# A nanobody against a bacterial bAvd-like protein

A glutamate sits amid the hydrophobic side chains of a helical surface on our target, a bacterial bAvd-like domain-containing protein. What should a nanobody place around it?

Target sequence: MNDLDIPIFKKTYELYKTFYAIRQTVPKQDRYALWQKCENMLLDIMEHIMIGGQVPKQQKLPFLEKASTEINMFRIFVRLAKDIKAIDTKKYILLQEHIDEIGRMLGGWIKSIKDGR

Starting nanobody: QVQLVESGGGLVQTGDSLRLSCAASGRPLSSYTMGWFRQAPGKERELVAAIWARSGATYYADFAKGRFTISRDNAKNMLYLRMSSLKPEDTAVYYCAAAGLFLNVFKEEEYKYWGQGTQVTVSS

The two are predicted to dock like this:
Amino acid sequence: MNDLDIPIFKKTYELYKTFYAIRQTVPKQDRYALWQKCENMLLDIMEHIMIGGQVPKQQKLPFLEKASTEINMFRIFVRLAKDIKAIDTKKYILLQEHIDEIGRMLGGWIKSIKDGR
Amino acid sequence: QVQLVESGGGLVQTGDSLRLSCAASGRPLSSYTMGWFRQAPGKERELVAAIWARSGATYYADFAKGRFTISRDNAKNMLYLRMSSLKPEDTAVYYCAAAGLFLNVFKEEEYKYWGQGTQVTVSS
Repeated sequence: MNDLDIPIFKKTYELYKTFYAIRQTVPKQDRYALWQKCENMLLDIMEHIMIGGQVPKQQKLPFLEKASTEINMFRIFVRLAKDIKAIDTKKYILLQEHIDEIGRMLGGWIKSIKDGR
Repeated sequence: QVQLVESGGGLVQTGDSLRLSCAASGRPLSSYTMGWFRQAPGKERELVAAIWARSGATYYADFAKGRFTISRDNAKNMLYLRMSSLKPEDTAVYYCAAAGLFLNVFKEEEYKYWGQGTQVTVSS
């Protein structure tokens, strides 16, 4: 089974595509600073979620909790990007919708593992 | 393209330690998720440990936990497997292998580059 078939990973993949498309509209001064930082955070999130999907159940939690911390930090940095006008409100809302969905899915996954289901 | 060459195998006794090395050339190891695999006679090749490209996060098979450590030195372009408390059942040919980003480390077919293998034999 392909890792890209895991529902939450597919959502992070779509978030990355949306994020990447926005890059050209970000001012050059922010593109190689704040936006680059955001991209690195997103790639780290994607990797940790992918690892969580691959490793056995008893090894998943540390990777998923790391991804949870990273998605929350990513949320804050995307808000910062809007506040300094590196992205407009429309792009901010689009990204936050993706972030919120992934966050809910990740929270549910972590809860399921802790509950032993 | 990356070329991988393992070294450090040999004959050791139960309880000994051994460090395997994998020298990479052609491309930086940091571009790849890396794995150590092993194959005992008559058995299928199995993943021993993996290290993911971006984070450096590691995975260990149950038989390796607490005894084996995967690490890399990006400056020297080297991957290592330190094995301690070796047992006869650890006897196998050990391979290092490289896969791209965002691939399933447990799927042997996703590793495109392989070393030739190095023999580890653990006597009782």

Every structure here is a model, and every verdict on binding is a prediction drawn from the modelled interface, with nothing measured. Numbering runs sequentially along each chain, without an antibody scheme.

That glutamate is Glu47, and the binder's CDR2 and CDR3 loops both reach it. Mutations always refer to the binder, and each variant is built from and compared with the working design, the best so far.

## The loops on either side of Glu47

Problem: Binder Leu103 hydrogen-bonds through its backbone to target Gln54. After L103R, how well is this nanobody predicted to bind?

Solution: Probably better, and this becomes the working design. Arg103 keeps the backbone bond. Binder Trp52 gains a hydrogen bond to target Gln54, while some packing on target Val55 and Gln59 disappears. The arginine makes no steady new contact, so the gain may be indirect.

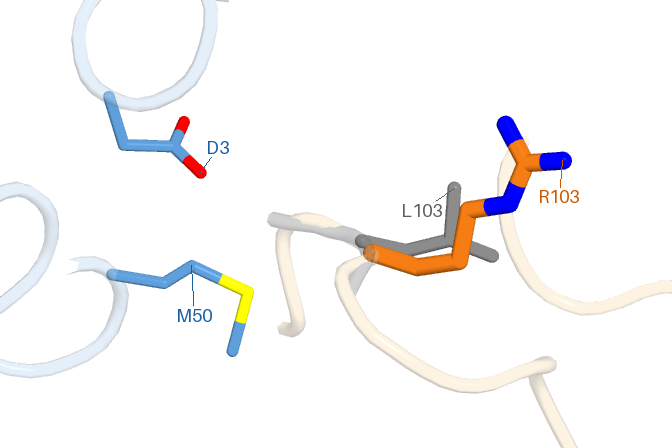
L103R near target Asp3 and Met50, with the old side chain gray, the new one orange and target residues blue. In every panel, a dashed line is a polar contact in that particular model; the text goes by what most predictions agree on, which may be fewer bonds.

Problem: Binder Arg54 forms a salt bridge with target Asp44, bonds to the Asn40 backbone and packs on Leu43 and Glu47. Binder Ser55 hydrogen-bonds to Glu47, and Phe106 rests on target Gln54. How do R54M, S55K and F106S affect recognition?

Solution: Predicted recognition suffers greatly, and the model finds no reliable binding arrangement. Losing the salt bridge, the hydroxyl or the aromatic ring could each contribute.

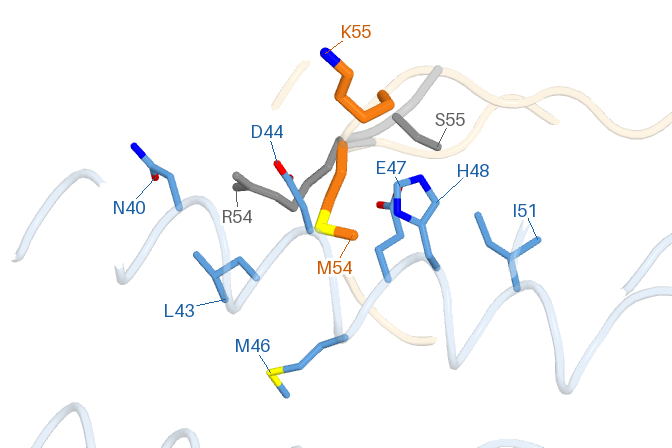
R54M and S55K laid onto the earlier pose, near target Asn40, Asp44 and Glu47.

Problem: Binder Phe102 nestles against target Phe9, Leu43, Met46, Glu47 and Met50. Binder Asn104 hydrogen-bonds to target Asp3, and Lys107 grazes target Met1. True or false: F102Y, N104E and K107R together favor binding.

Solution: False; they are predicted to disfavor it. Tyr102 retains only Met50, Glu104 lies close to the similarly charged Asp3, and Arg107 holds no steady contact. A hydroxyl in a greasy patch and charge repulsion are both plausible costs.

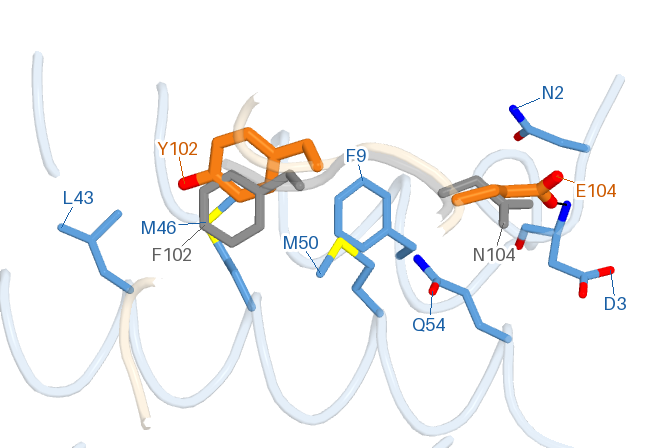
F102Y and N104E with target Asp3, Phe9, Met46 and Met50.

Problem: Binder Arg54, Ser55 and Phe102 all touch target Glu47. Do R54Y, S55R and F102M favor binding or disfavor it?

Solution: They strongly disfavor it in the prediction, which yields no trustworthy pose. Bulk in CDR2 may crowd the helix, and methionine may replace the flat ring poorly.

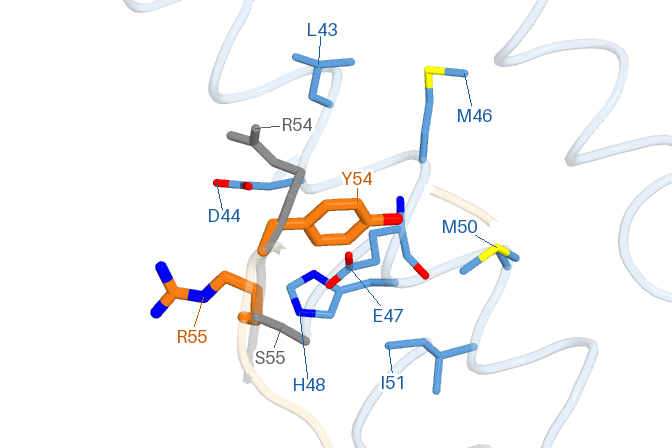
S55R and R54Y laid onto the earlier pose, near target Asp44, Glu47 and His48.

Problem: Binder Tyr32 has no steady target contact, Ala53 brushes target Glu47, and Arg54 bridges to target Asp44. Would Y32F, A53G and R54I strengthen the modelled grip?

Solution: Yes, the predicted grip strengthens, and all three carry forward. Ile54 packs on target Leu43, Asp44 and Glu47 and keeps the backbone bond to Glu47, while Phe32 and Gly53 add no contacts. Binder Phe106 regains target Val55, though Trp52 loses its hydrogen bond and Phe102 slips off Leu43. The salt bridge appears dispensable, perhaps replaced by snug packing, but no single mutation can take the credit.

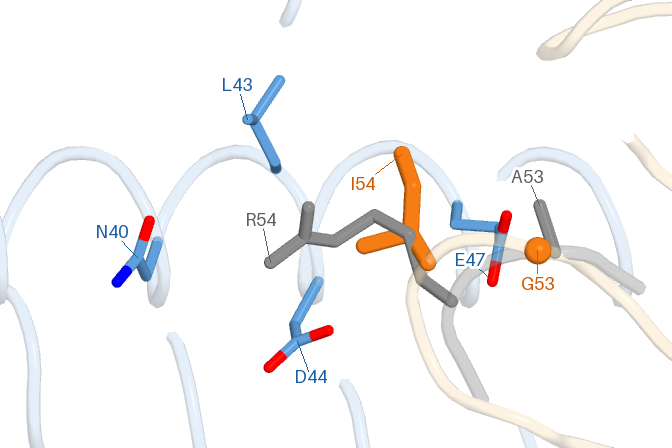
R54I and A53G beside target Asn40, Leu43, Asp44 and Glu47.

## The rim and the centre of the site

Problem: Binder Phe106 lies on target Gln54 and Val55, while Thr58 and Lys107 skim target Phe63 and Asp3, respectively. Is the T58P, F106H, K107Q variant worth synthesizing on the grounds of predicted tighter binding?

Solution: No, it is predicted to bind far worse. His106 only grazes Gln54, and the other two lose touch. The more polar ring may cover Val55 poorly, and proline may distort the backbone.

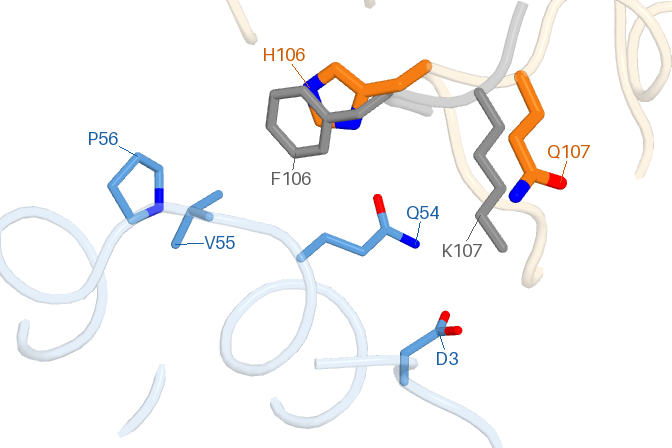
F106H and K107Q with target Asp3, Gln54 and Val55.

Problem: Binder Ser55 hydrogen-bonds to target Glu47 and packs on His48, while binder Thr33 and Glu108 make no steady contact. After T33S, S55T and E108P, how well is the nanobody expected to bind?

Solution: Probably better, so the working design takes all three. Thr55 preserves the hydrogen bonds and extends its packing to target Asp44 and Glu47. Ser33 brushes Glu47, and Pro108 stays clear. Adding a methyl while keeping the hydroxyl is a likely reason, though it is not tested alone.

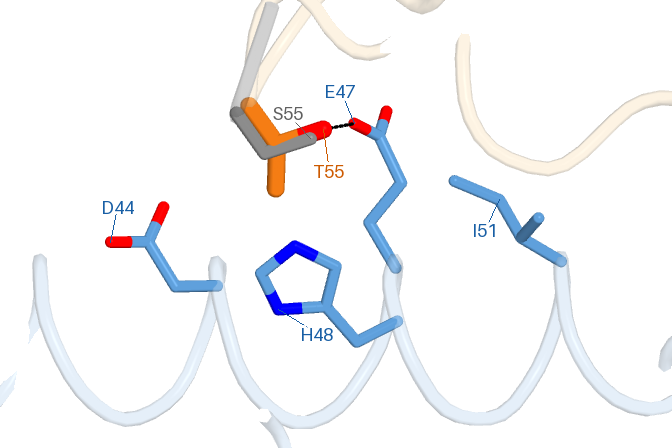
S55T against target Asp44, Glu47 and His48.

Problem: Binder Ser33 grazes target Glu47, Phe102 again covers its whole hydrophobic patch, and Arg103 bonds to target Gln54. What do S33P, F102D and R103H do to recognition?

Solution: Recognition is expected to suffer badly. His103 keeps the backbone bond, but Pro33 loses contact and Asp102 only skims target Met50. A short, charged side chain seems ill suited to a nonpolar patch beside Glu47.

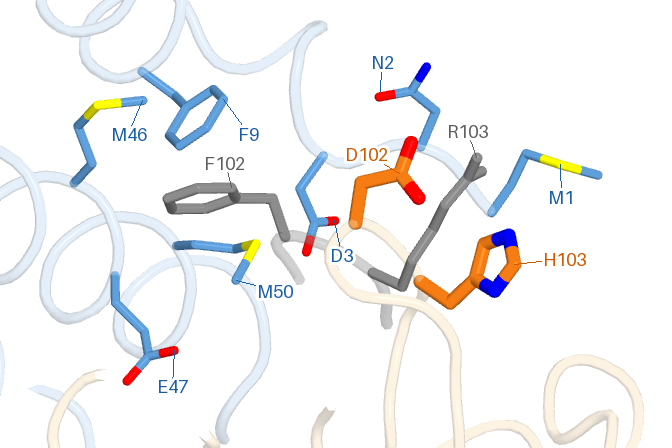
F102D and R103H near target Phe9, Met46, Glu47 and Met50.

Problem: Binder Asn104 packs against target Gln54. True or false: N104L favors binding.

Solution: False; predicted binding is much worse, with no dependable pose. Leucine is similar in size, so the polar amide or its influence on loop shape probably matters more than this modest contact suggests.

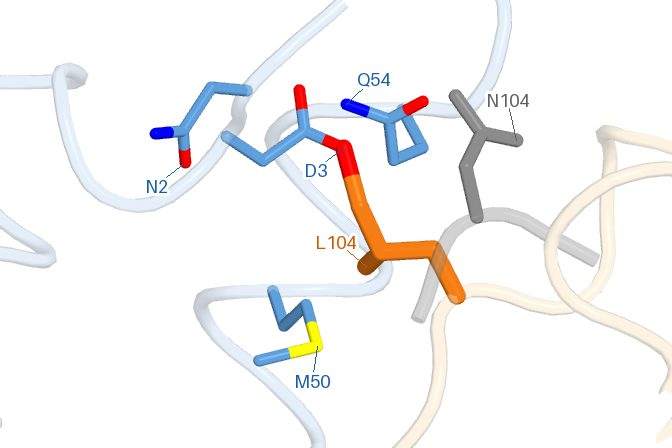
N104L near target Asp3, Met50 and Gln54.

## CDR2 and its neighbouring loops

Problem: Binder Ile54 and Thr55 hug target Asp44 and Glu47, and Val105 brushes target Gln54. Do I54R, T55H and V105Y favor binding or disfavor it?

Solution: They are predicted to disfavor it heavily, and the pose shifts. Arg54 recovers its salt bridge, but His55 bonds through its backbone to target Lys66, and Tyr105 takes over at Glu47. Binder Phe102 leaves target Phe9. Since earlier designs tolerate Arg54, the other two mutations are likelier causes.

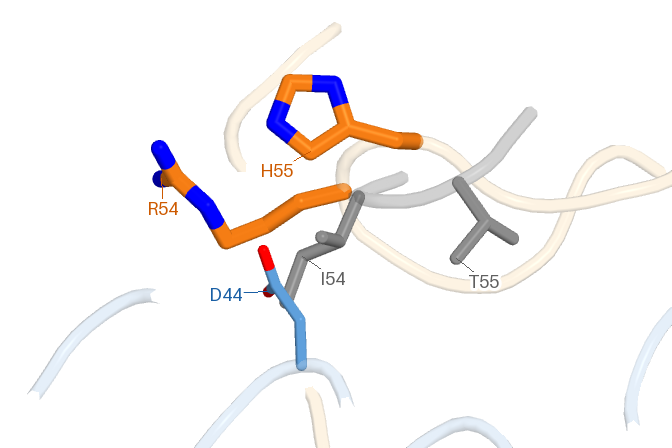
T55H and I54R near target Asp44, with the old binder laid onto the new pose.

Problem: Binder Gly56 skims target Glu47, Asn104 rests on target Gln54, and Lys107 has no steady partner. Would G56L, N104S and K107R strengthen the predicted grip?

Solution: No, the modelled grip weakens. Leu56 adds no packing, Arg107 merely grazes target Met1, and Ser104 scarcely reaches Gln54. Binder Arg103 also loses its backbone bond, hinting that Asn104 helps position the loop.

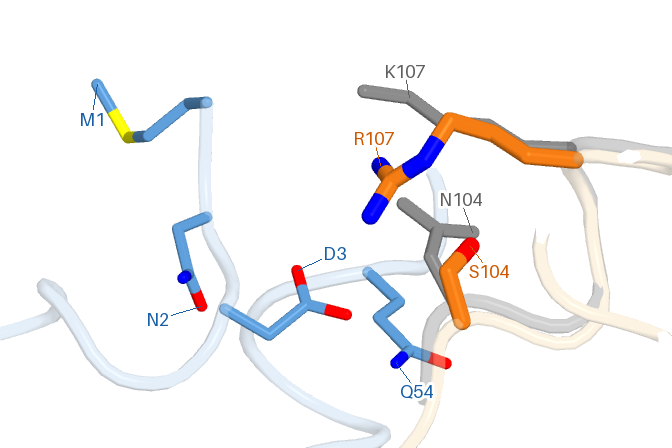
N104S and K107R with target Met1, Asp3 and Gln54.

Problem: Binder Ala57 lightly touches target Ile51 and Phe63. Is A57S worth synthesizing if we select for predicted tighter binding?

Solution: Probably not; predicted binding looks unchanged, and Ala57 stays. Serine hydrogen-bonds to target His48 and packs on Phe63, but the bond may only repay the cost of shedding water.

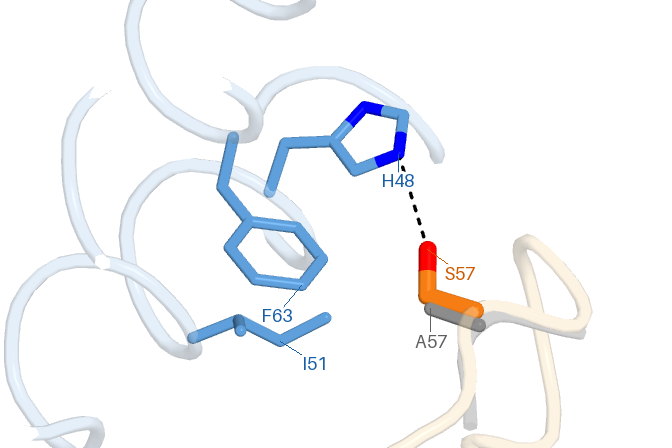
A57S among target His48, Ile51 and Phe63.

Problem: Binder Gly53 brushes target Glu47, Phe102 fills the hydrophobic patch, and Asn104 meets target Gln54. After G53L, F102M and N104M, how well is the nanobody predicted to bind?

Solution: Probably far less well, as no convincing pose emerges. The result echoes other replacements at 102 and 104, though leucine could also crowd CDR2.

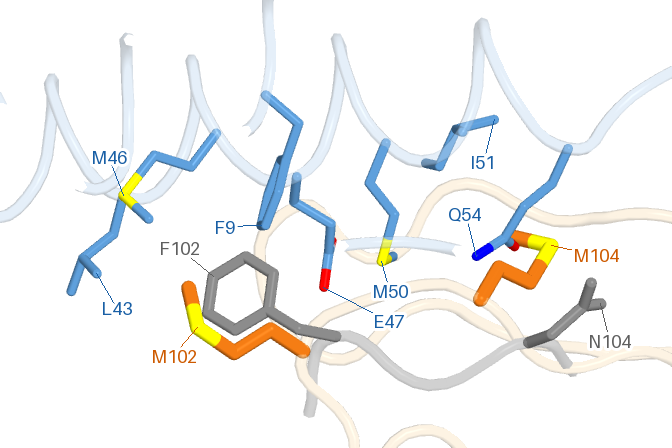
F102M and N104M laid onto the earlier pose, near target Phe9, Met50 and Gln54.

Problem: Binder Thr55 packs on target Asp44, Glu47 and His48, and bonds to Glu47 through both backbone and side chain. How does T55L affect recognition?

Solution: Predicted recognition falls sharply. Leucine keeps the packing partners and backbone bond but loses the side-chain bond. This lone mutation suggests that Glu47 needs a small hydroxyl-bearing partner here.

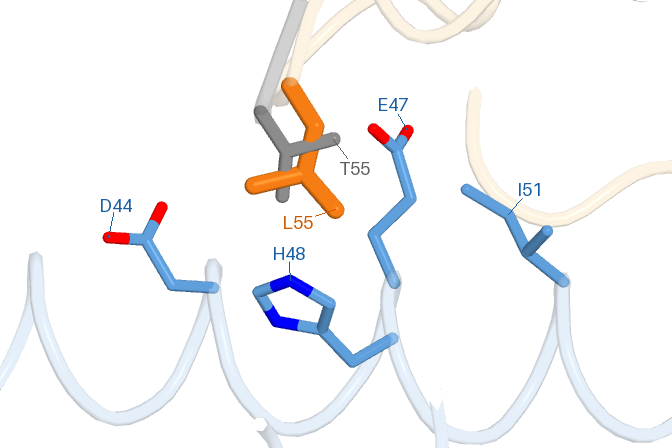
T55L against target Asp44, Glu47 and His48.

Problem: Binder Leu29 and Ser31 make no steady contact, and Arg103 bonds through its backbone to target Gln54. True or false: L29I, S31D and R103K favor binding.

Solution: False; predicted binding is about the same, so the working design stands. The CDR1 residues remain out of contact, and Lys103 only grazes target Met50 and Gln54. The backbone bond goes without evident cost, which the contacts do not explain.

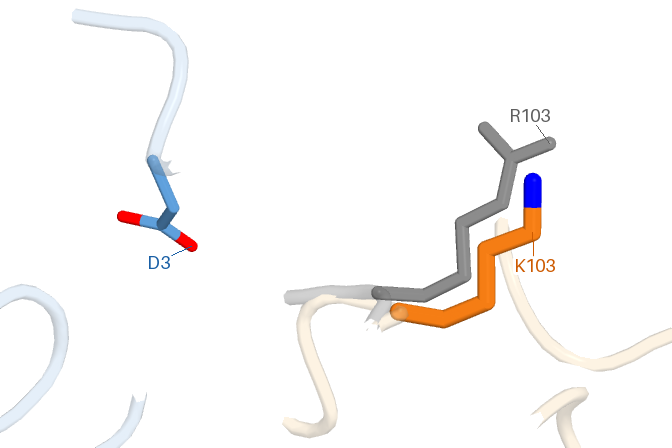
R103K near target Asp3.

## The whole interface

The best design carries Y32F, T33S, A53G, R54I, S55T, L103R and E108P. It is predicted to bind far better than the start, with a confidently modelled interface.

Final nanobody: QVQLVESGGGLVQTGDSLRLSCAASGRPLSSFSMGWFRQAPGKERELVAAIWGITGATYYADFAKGRFTISRDNAKNMLYLRMSSLKPEDTAVYYCAAAGLFRNVFKPEEYKYWGQGTQVTVSS

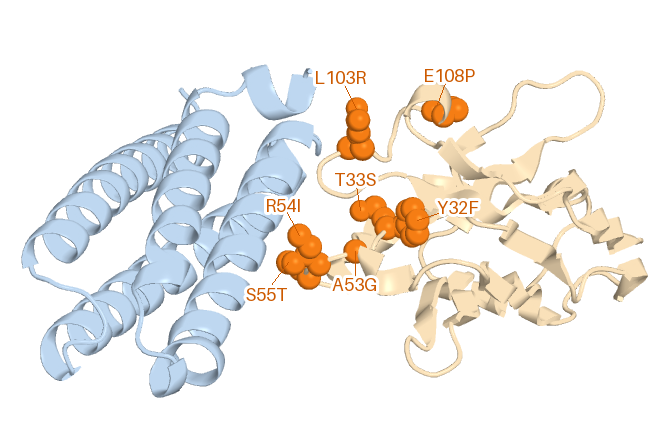
The final complex, with the target pale blue, the binder pale orange and side chains that differ from the start as orange spheres.

So what does this target want? The predictions favor enclosing Glu47, with a small hydroxyl side chain at binder position 55, backbone bonds from 54 and 55, and packing from Ile54 and Trp52. They favor phenylalanine at binder position 102, against target Phe9, Leu43, Met46 and Met50. Around target Gln54 and Val55, they favor binder Asn104 and Phe106, with arginine or perhaps lysine at 103.

They argue against bulk at 55, hydrophobic or acidic residues at 104, and polar replacements at 102 or 106, although much of that evidence comes from combined mutations. An added salt bridge or hydrogen bond does not by itself promise better predicted binding.